The target is a heme-binding protein from Actinomycetes. Its binding site is made largely of loops, with nonpolar side chains and exposed backbone groups, bordered by short stretches of helix and strand.

Target sequence: MSTLNLETTARIVAAGREAATGIGVAMSIAIVDPAGNLVEFQRMDGAWLGSVDIAQRKARTSALFPMPSSVLGEMSQPGGPIYGIETSNGGLVSFGGGFPLAAADGTVIGAVGVSGGLVEQDVAVAEAVVKAV

The starting design is a 70-residue minibinder with three helices: SKPAKLFKKVQTKMVEVAKAYKKDKKGFKKAYKKFEKALKKLIKASKNNKRAYKQYKDIAKFAKSVFENQ

Modelled complex:
């Protein structure tokens, strides 16, 4: 299967919610297609309002470059080779919590973005989503 | 699947390159070489999948423009 569908997105977002519940943190979880268009979004009860946009923009980062969002962040620091890249592509979020999603055949079929906790917690929840694919 | 596992390895190596970039030149060069090797394997394993192949070639282009312009 080389595209996301509702059954798949529902299942992998549920895996993310389960991971977030397990660590006691409410998250916003976004799934986008390879072009960065929103496919699925869920805000767990209590996830802070800023996490809503941040989760979506992390997913966009990981779809469009297809790489973990933290890679952009490491390279976009002041003095880095792509400082300011966050203002491109309609606005990107470049700290941890975003990952590309790949099908079994290796095709990048979209990306996930997670926000709501510490960056390390966002990453762990996003990794649970990736693992469920 | 081998392509999906190779893709995850490439993603991990890319994070390592980015972290090493600020630390020291020798560590960065070593991490970048490992990333390039992993990416070459992924591209080779995917040449019969035109969509994935193009996505991975785009990753290679971006990485070259960002990491090799230092």
């Amino acid at each position: 299967m080389s595209t996301l569908n509702l059954e798949t997105t529902a299942r992998i977002v549920a895996a993310g919610r389960e991971a977030a519940t397990g660590i006691g943190v409410a998250m916003s979880i976004a799934i986008v297609d390879p072009a960065g268009n929103l496919v699925e979004f869920q805000r767990m009860d209590g996830a802070w309002l800023g996490s809503v946009d941040i989760a979506q923009r992390k997913a966009r980062t990981s779809a469009l470059f297809p790489m973990p969002s933290s890679v952009l962040g490491e390279m976009s620091q002041p003095g880095g080779p792509i400082y300011g890249i966050e203002t491109s592509n309609g606005g990107l979020v470049s700290f941890g919590g975003g990952f590309p999603l790949a099908a079994a055949d290796g095709t990048v079929i979209g990306a996930v973005g997670v926000s709501g906790g510490l960056v390390e917690q966002d990453v762990a929840v996003a990794e649970a989503v990736v693992k469920a694919v | 699947s081998k392509p999906a596992k190779l893709f995850k390895k490439v993603q991990t190596k890319m994070v390592e390159v980015a972290k090493a970039y600020k630390k020291d030149k020798k560590g960065f060069k070593k991490a970048y070489k490992k990333f390039e090797k992993a990416l070459k394997k992924l591209i080779k394993a995917s040449k019969n999948n035109k969509r994935a192949y193009k996505q991975y070639k785009d990753i290679a282009k971006f990485a070259k423009s960002v990491f090799e312009n230092q």

Binder helices 1 and 3 face the target. One end of this pair meets the target loop running from A103 to V108, the middle crosses target F65, P66 and M67, and the other end reaches target E74, M75 and P81. Every structure and binding outcome here is a computed prediction, not a measurement. Each variant is built on and compared with the current lead, initially the starting design.

## Variant 1: Y56->E and I59->A

Once Y56->E and I59->A are made in helix 3, the binder is predicted to hold the target more loosely. Y56 hydrogen-bonds to the backbone of target G106, whereas glutamate only grazes that residue. The smaller A59 still meets target P66. The missing bond and reduced nonpolar bulk could both contribute.

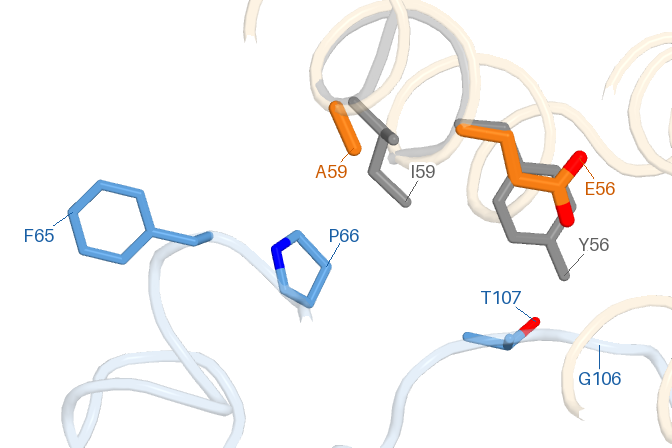
I59->A and Y56->E, with old side chains in gray, new ones in orange, and target F65, P66, G106 and T107 in blue. These views use one predicted model apiece and draw its polar contacts as dashes; the description keeps to bonds found in a majority of the models.

## Variant 2: P3->N and Y56->G

P3->N with Y56->G is expected to weaken the complex. Early in helix 1, N3 adds a hydrogen bond to the backbone of target D105, but G56 has no lasting contact with the target. Glycine removes the tyrosine's bond to target G106 and may also destabilize helix 3.

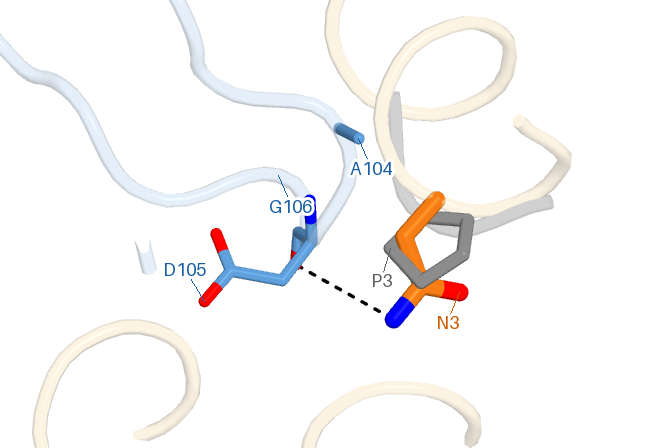
P3->N beside target A104, D105 and G106.

## Variant 3: P3->E and M14->R

With P3->E and M14->R, the modeled complex seems much more loosely bound. No reliable pose emerges, so the new contacts are unknown. The old ones suggest two problems: glutamate would sit near the acidic target D105, and arginine would bring a charge against nonpolar target M67 and V71.

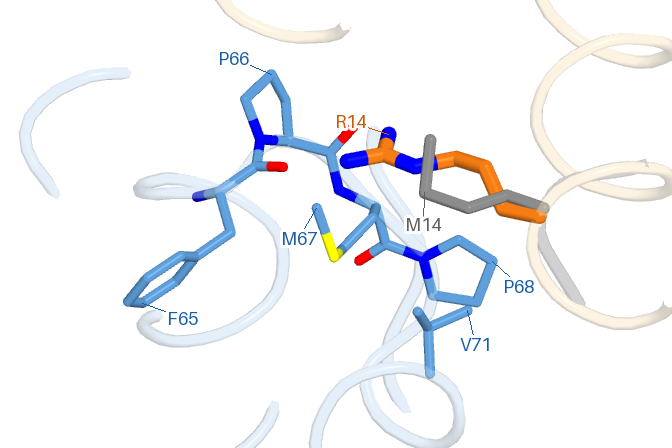
M14->R laid onto the current lead's pose, near target M67, P68 and V71.

## Variant 4: A4->L and I59->L

A4->L with I59->L is a probable improvement in predicted binding. In helix 1, L4 keeps alanine's contact with target A104 and also reaches A102, plausibly burying more nonpolar surface. In helix 3, L59 trades isoleucine's contact with target P66 for a light brush across F65, P66 and M67, while binder F62 gains target L72. Neither substitution can be credited alone, and both carry forward into the current lead.

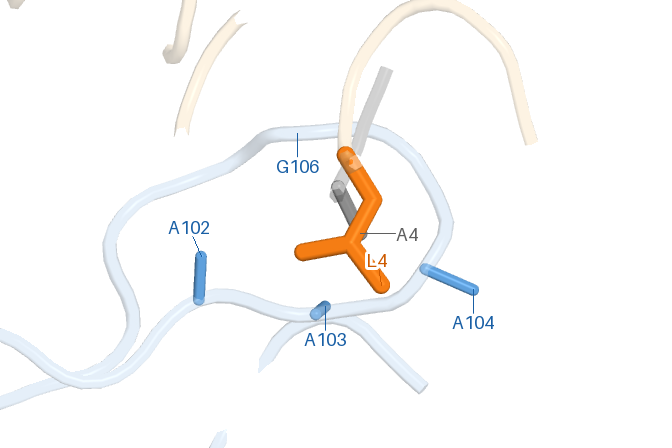
A4->L beside target A102, A103 and A104.

## Variant 5: A52->Y and Y56->S

Once A52->Y and Y56->S are in place, the binder is predicted to bind far more loosely. Y52 spreads from target T107 onto D105 and G106, but S56 gives up the bond to target G106 and the contact with V108. Binder N49 also loses its hydrogen bond to target T107. A tyrosine one helical turn earlier apparently cannot stand in for Y56.

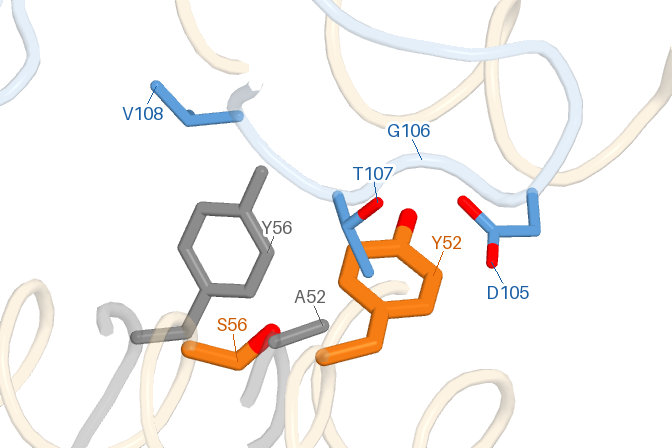
A52->Y and Y56->S along target D105 to V108.

## Variant 6: M14->L and S46->V

M14->L with S46->V is expected to strengthen the complex. L14 rests against target M67 and V71 just as methionine does, and its less flexible side chain may suit this greasy patch. In helix 2, serine has no persistent target contact, while V46 skims target D105 and G106. The contacts change too little to show which substitution matters. Both join the current lead.

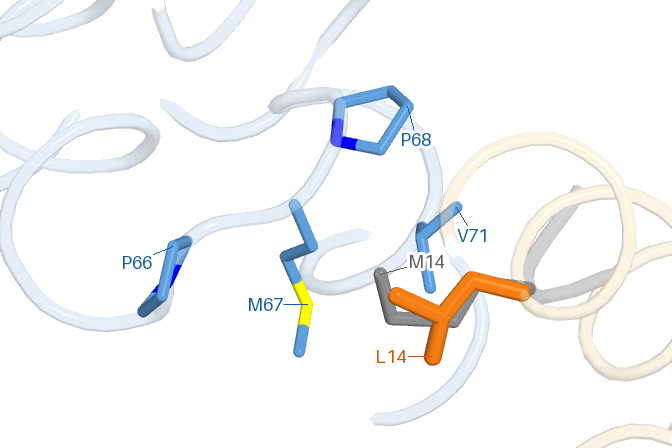
M14->L beside target M67, P68 and V71.

## Variant 7: K22->E and A52->L

With K22->E and A52->L, the predicted complex seems far more loosely bound. K22 lightly touches target E74, so glutamate puts like charges close together. L52 adds target G106 to its T107 contact, but binder N49 loses its hydrogen bonds to target D105 and T107. Repulsion and crowding are both plausible causes.

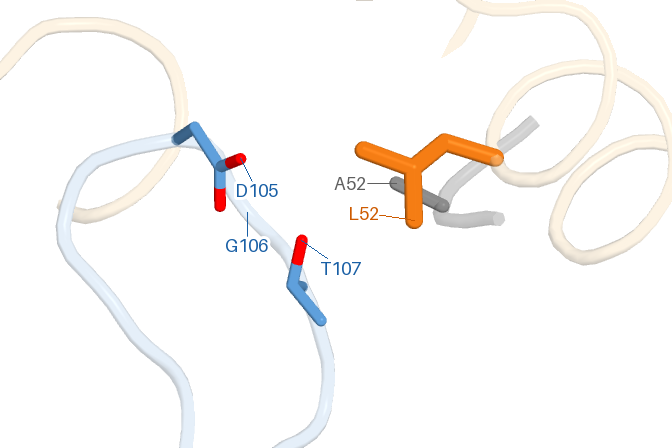
A52->L beside target D105, G106 and T107.

## Variant 8: P3->D and Y56->E

For P3->D with Y56->E, the prediction is a large impairment. D3 lies against target D105 as proline does, but now pairs acid with acid. E56 keeps neither the bond to target G106 nor the contact with V108. This loop seems a poor home for added negative charge.

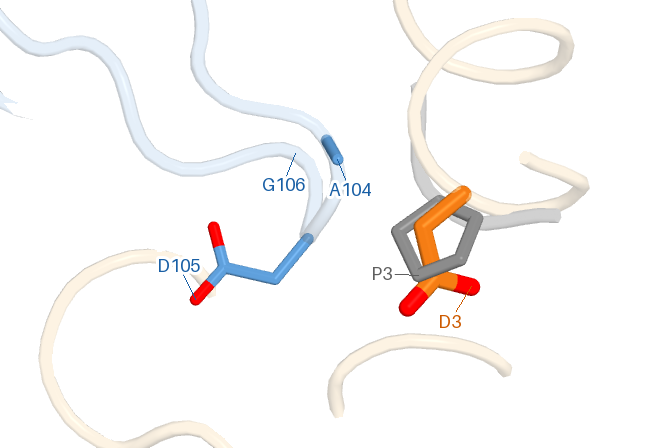
P3->D near target A104, D105 and G106.

## Variant 9: Q11->L and Y21->L

Once helix 1 carries Q11->L and Y21->L, the binder is predicted to bind more loosely. L11 still touches target P100, but its side chain cannot make glutamine's hydrogen bond to the backbone of target P66. L21 keeps target M75 and adds E74, leaving the lost bond as the likelier explanation.

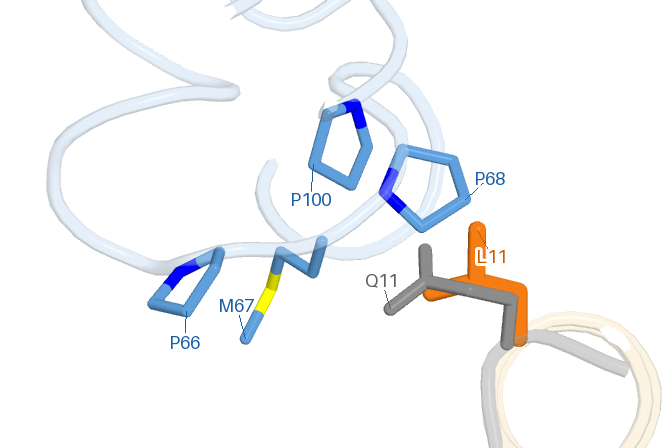
Q11->L near target P66, P68 and P100.

## Variant 10: Q11->R and V15->A

Q11->R with V15->A is expected to weaken the complex. R11 leans on target P68, abandoning the P66 bond and the P100 contact. Arginine can donate hydrogen bonds but may be too long for this one. A15 loses valine's faint contact with target P68 and still grazes V71.

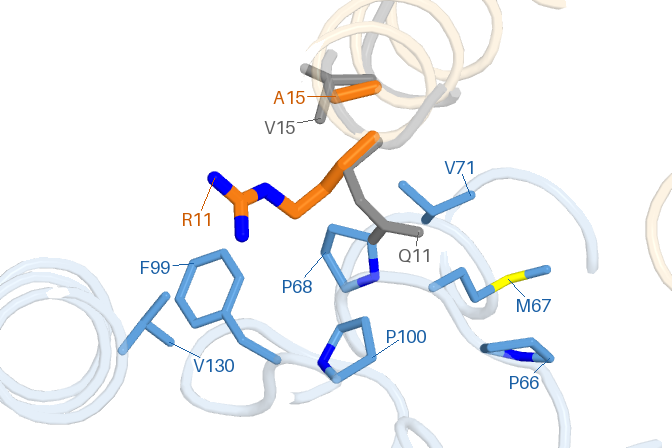
Q11->R and V15->A near target P66, P68, V71 and P100.

## Variant 11: L4->F and Q11->K

With L4->F and Q11->K, the modeled complex seems more loosely bound. F4 covers the same target residues as leucine, A102 and A104. K11 behaves like arginine, leaving target P66 and P100 for P68, which again suggests that glutamine's particular reach matters.

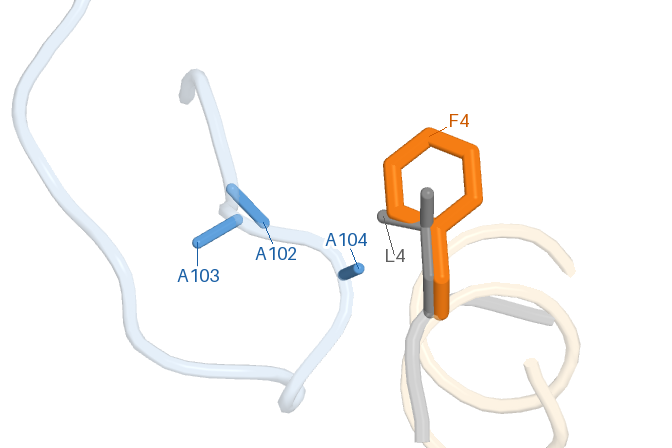
L4->F beside target A102, A103 and A104.

## Variant 12: S1->F and L59->W

S1->F with L59->W is a probable impairment of computed binding, and a large one. At the binder's N terminus, F1 loses serine's hydrogen bond to the backbone of target A104. W59 presses against target F65, P66 and M67 and bonds to the F65 backbone, but binder F62 loses target M67 and L72. The bulky indole may gain its contacts at its neighbor's expense.

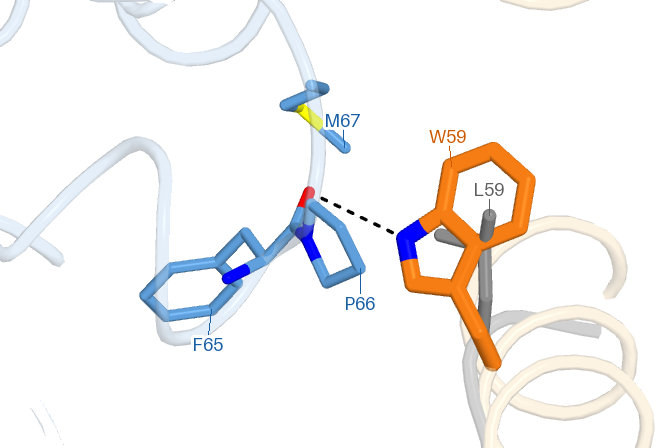
L59->W beside target F65, P66 and M67.

## Variant 13: Q11->K and A52->D

Once Q11->K and A52->D are introduced, predicted binding is far looser. K11 again swaps target P66 and P100 for P68. D52 only skims target T107, and hydrogen bonds vanish around it, from binder N49 to target D105 and T107 and from binder Q55 to target V108. Disrupting both target loops may explain the size of the drop.

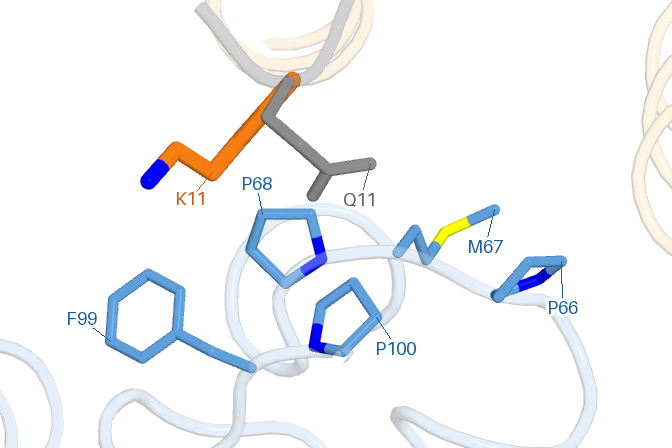
Q11->K near target P66, P68 and P100.

## Variant 14: K22->R and R51->Q

K22->R with R51->Q is expected to leave binding about unchanged, and the current lead stays. R22 drops lysine's slight contact with target E74, while Q51 rests on target T107 as arginine does. Neither the E74 contact nor the charge at binder position 51 appears essential.

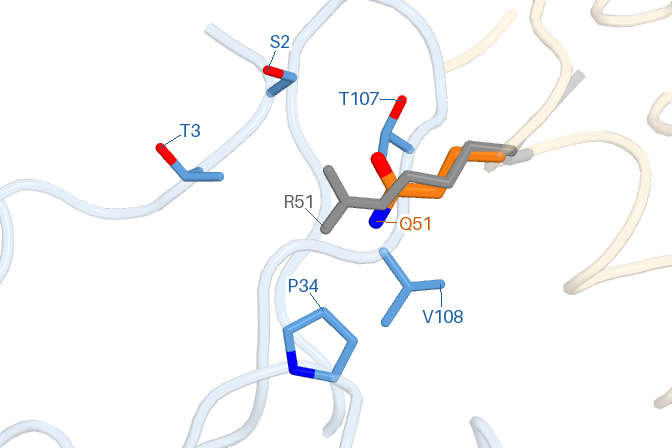
R51->Q near target P34, T107 and V108.

## Variant 15: F7->L and Q55->L

With F7->L and Q55->L, the computed complex seems much more loosely bound. F7 spans target P100 and A102, whereas leucine only brushes A102. L55 touches target P66 and V108 but cannot keep glutamine's bond to the V108 backbone. Binder Q11 also loses its bond to target P66, so the disruption appears to spread.

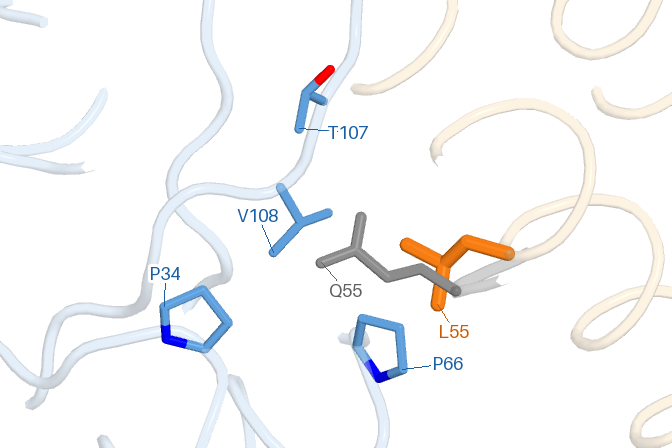
Q55->L near target P66, T107 and V108.

## Variant 16: P3->H and F7->M

For P3->H with F7->M, the predicted result is a large impairment. H3 keeps target D105, adds G106 and bonds to the A104 backbone. However, M7 retains target A102 without P100, and binder Q11 loses both target P66 and P100. A flexible chain may support this region less well than a flat ring.

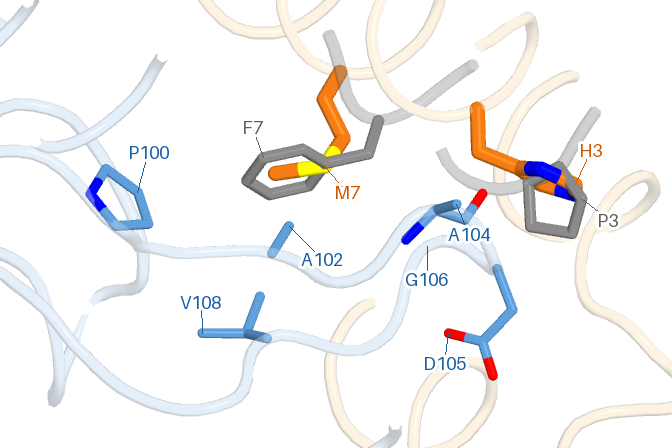
P3->H and F7->M near target P100, A102, A104 and D105.

## Variant 17: P3->F and Q55->N

Once P3->F and Q55->N are made, the binder is predicted to bind far more loosely. The local contacts do not explain this: F3 keeps target D105 and adds G106, and N55 preserves the bond to target V108. Farther away, binder Q11 loses its bond to target P66 and binder F62 leaves target I85, suggesting a shift in how the binder sits.

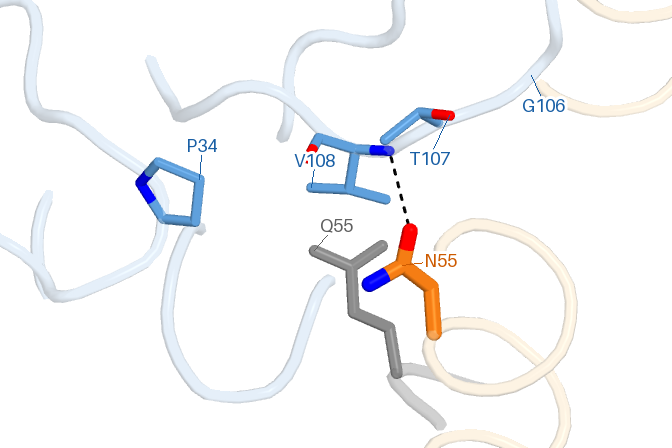
Q55->N near target G106, T107 and V108.

## Variant 18: F7->H and V15->T

F7->H with V15->T is expected to leave the complex about as tightly bound, and neither is carried forward. Histidine keeps phenylalanine's contacts with target P100 and A102, consistent with a preference for a flat ring. T15, similar in shape to valine, makes the same glancing contacts with target P68 and V71.

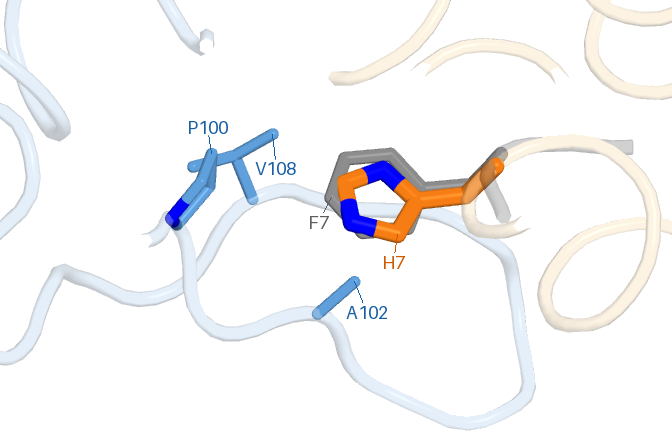
F7->H near target P100, A102 and V108.

## What this target wants from a binder

The best design overall is variant 6, which carries A4->L, M14->L, S46->V and I59->L. It is predicted to bind far better than the starting design, and its interface is modeled with confidence.

Final sequence: SKPLKLFKKVQTKLVEVAKAYKKDKKGFKKAYKKFEKALKKLIKAVKNNKRAYKQYKDLAKFAKSVFENQ

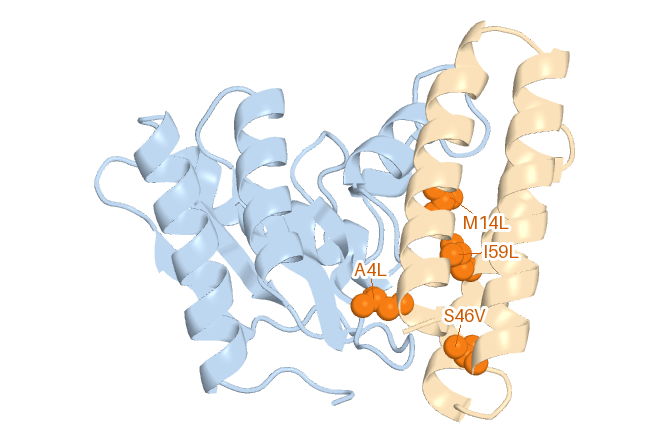
The final complex, with the target in pale blue, the binder in pale orange, and the side chains from A4->L, M14->L, S46->V and I59->L as orange spheres.

The predictions favor a binder that hydrogen-bonds to the target's exposed loop backbone: binder Q11 to target P66, Q55 to V108, Y56 to G106, and S1 to A104. Every variant seen to lose the Q11 or Y56 bond has weaker predicted binding. A small alanine at binder position 52 also seems to leave room for neighboring N49 to bond with target D105 and T107.

Around these bonds, the predictions favor moderately sized nonpolar side chains: leucine at binder position 4 against target A102 and A104, at 14 against target M67 and V71, and at 59 near target P66, together with valine at 46. Binder position 7 appears to suit a flat ring, either phenylalanine or histidine. Binder F62 covers target F65, M67, L72 and I85, while binder Y21, V66 and F67 extend the interface over target M75, P81 and I82. Binder positions 15, 22 and 51 seem to tolerate mild changes.

Because the substitutions come in pairs, these single-position preferences remain inferences. Within that limit, the predictions favor keeping binder P3 and avoiding acidic residues near target E74 or D105, a charge at binder position 14, larger side chains at 52, and a ring as bulky as tryptophan at 59.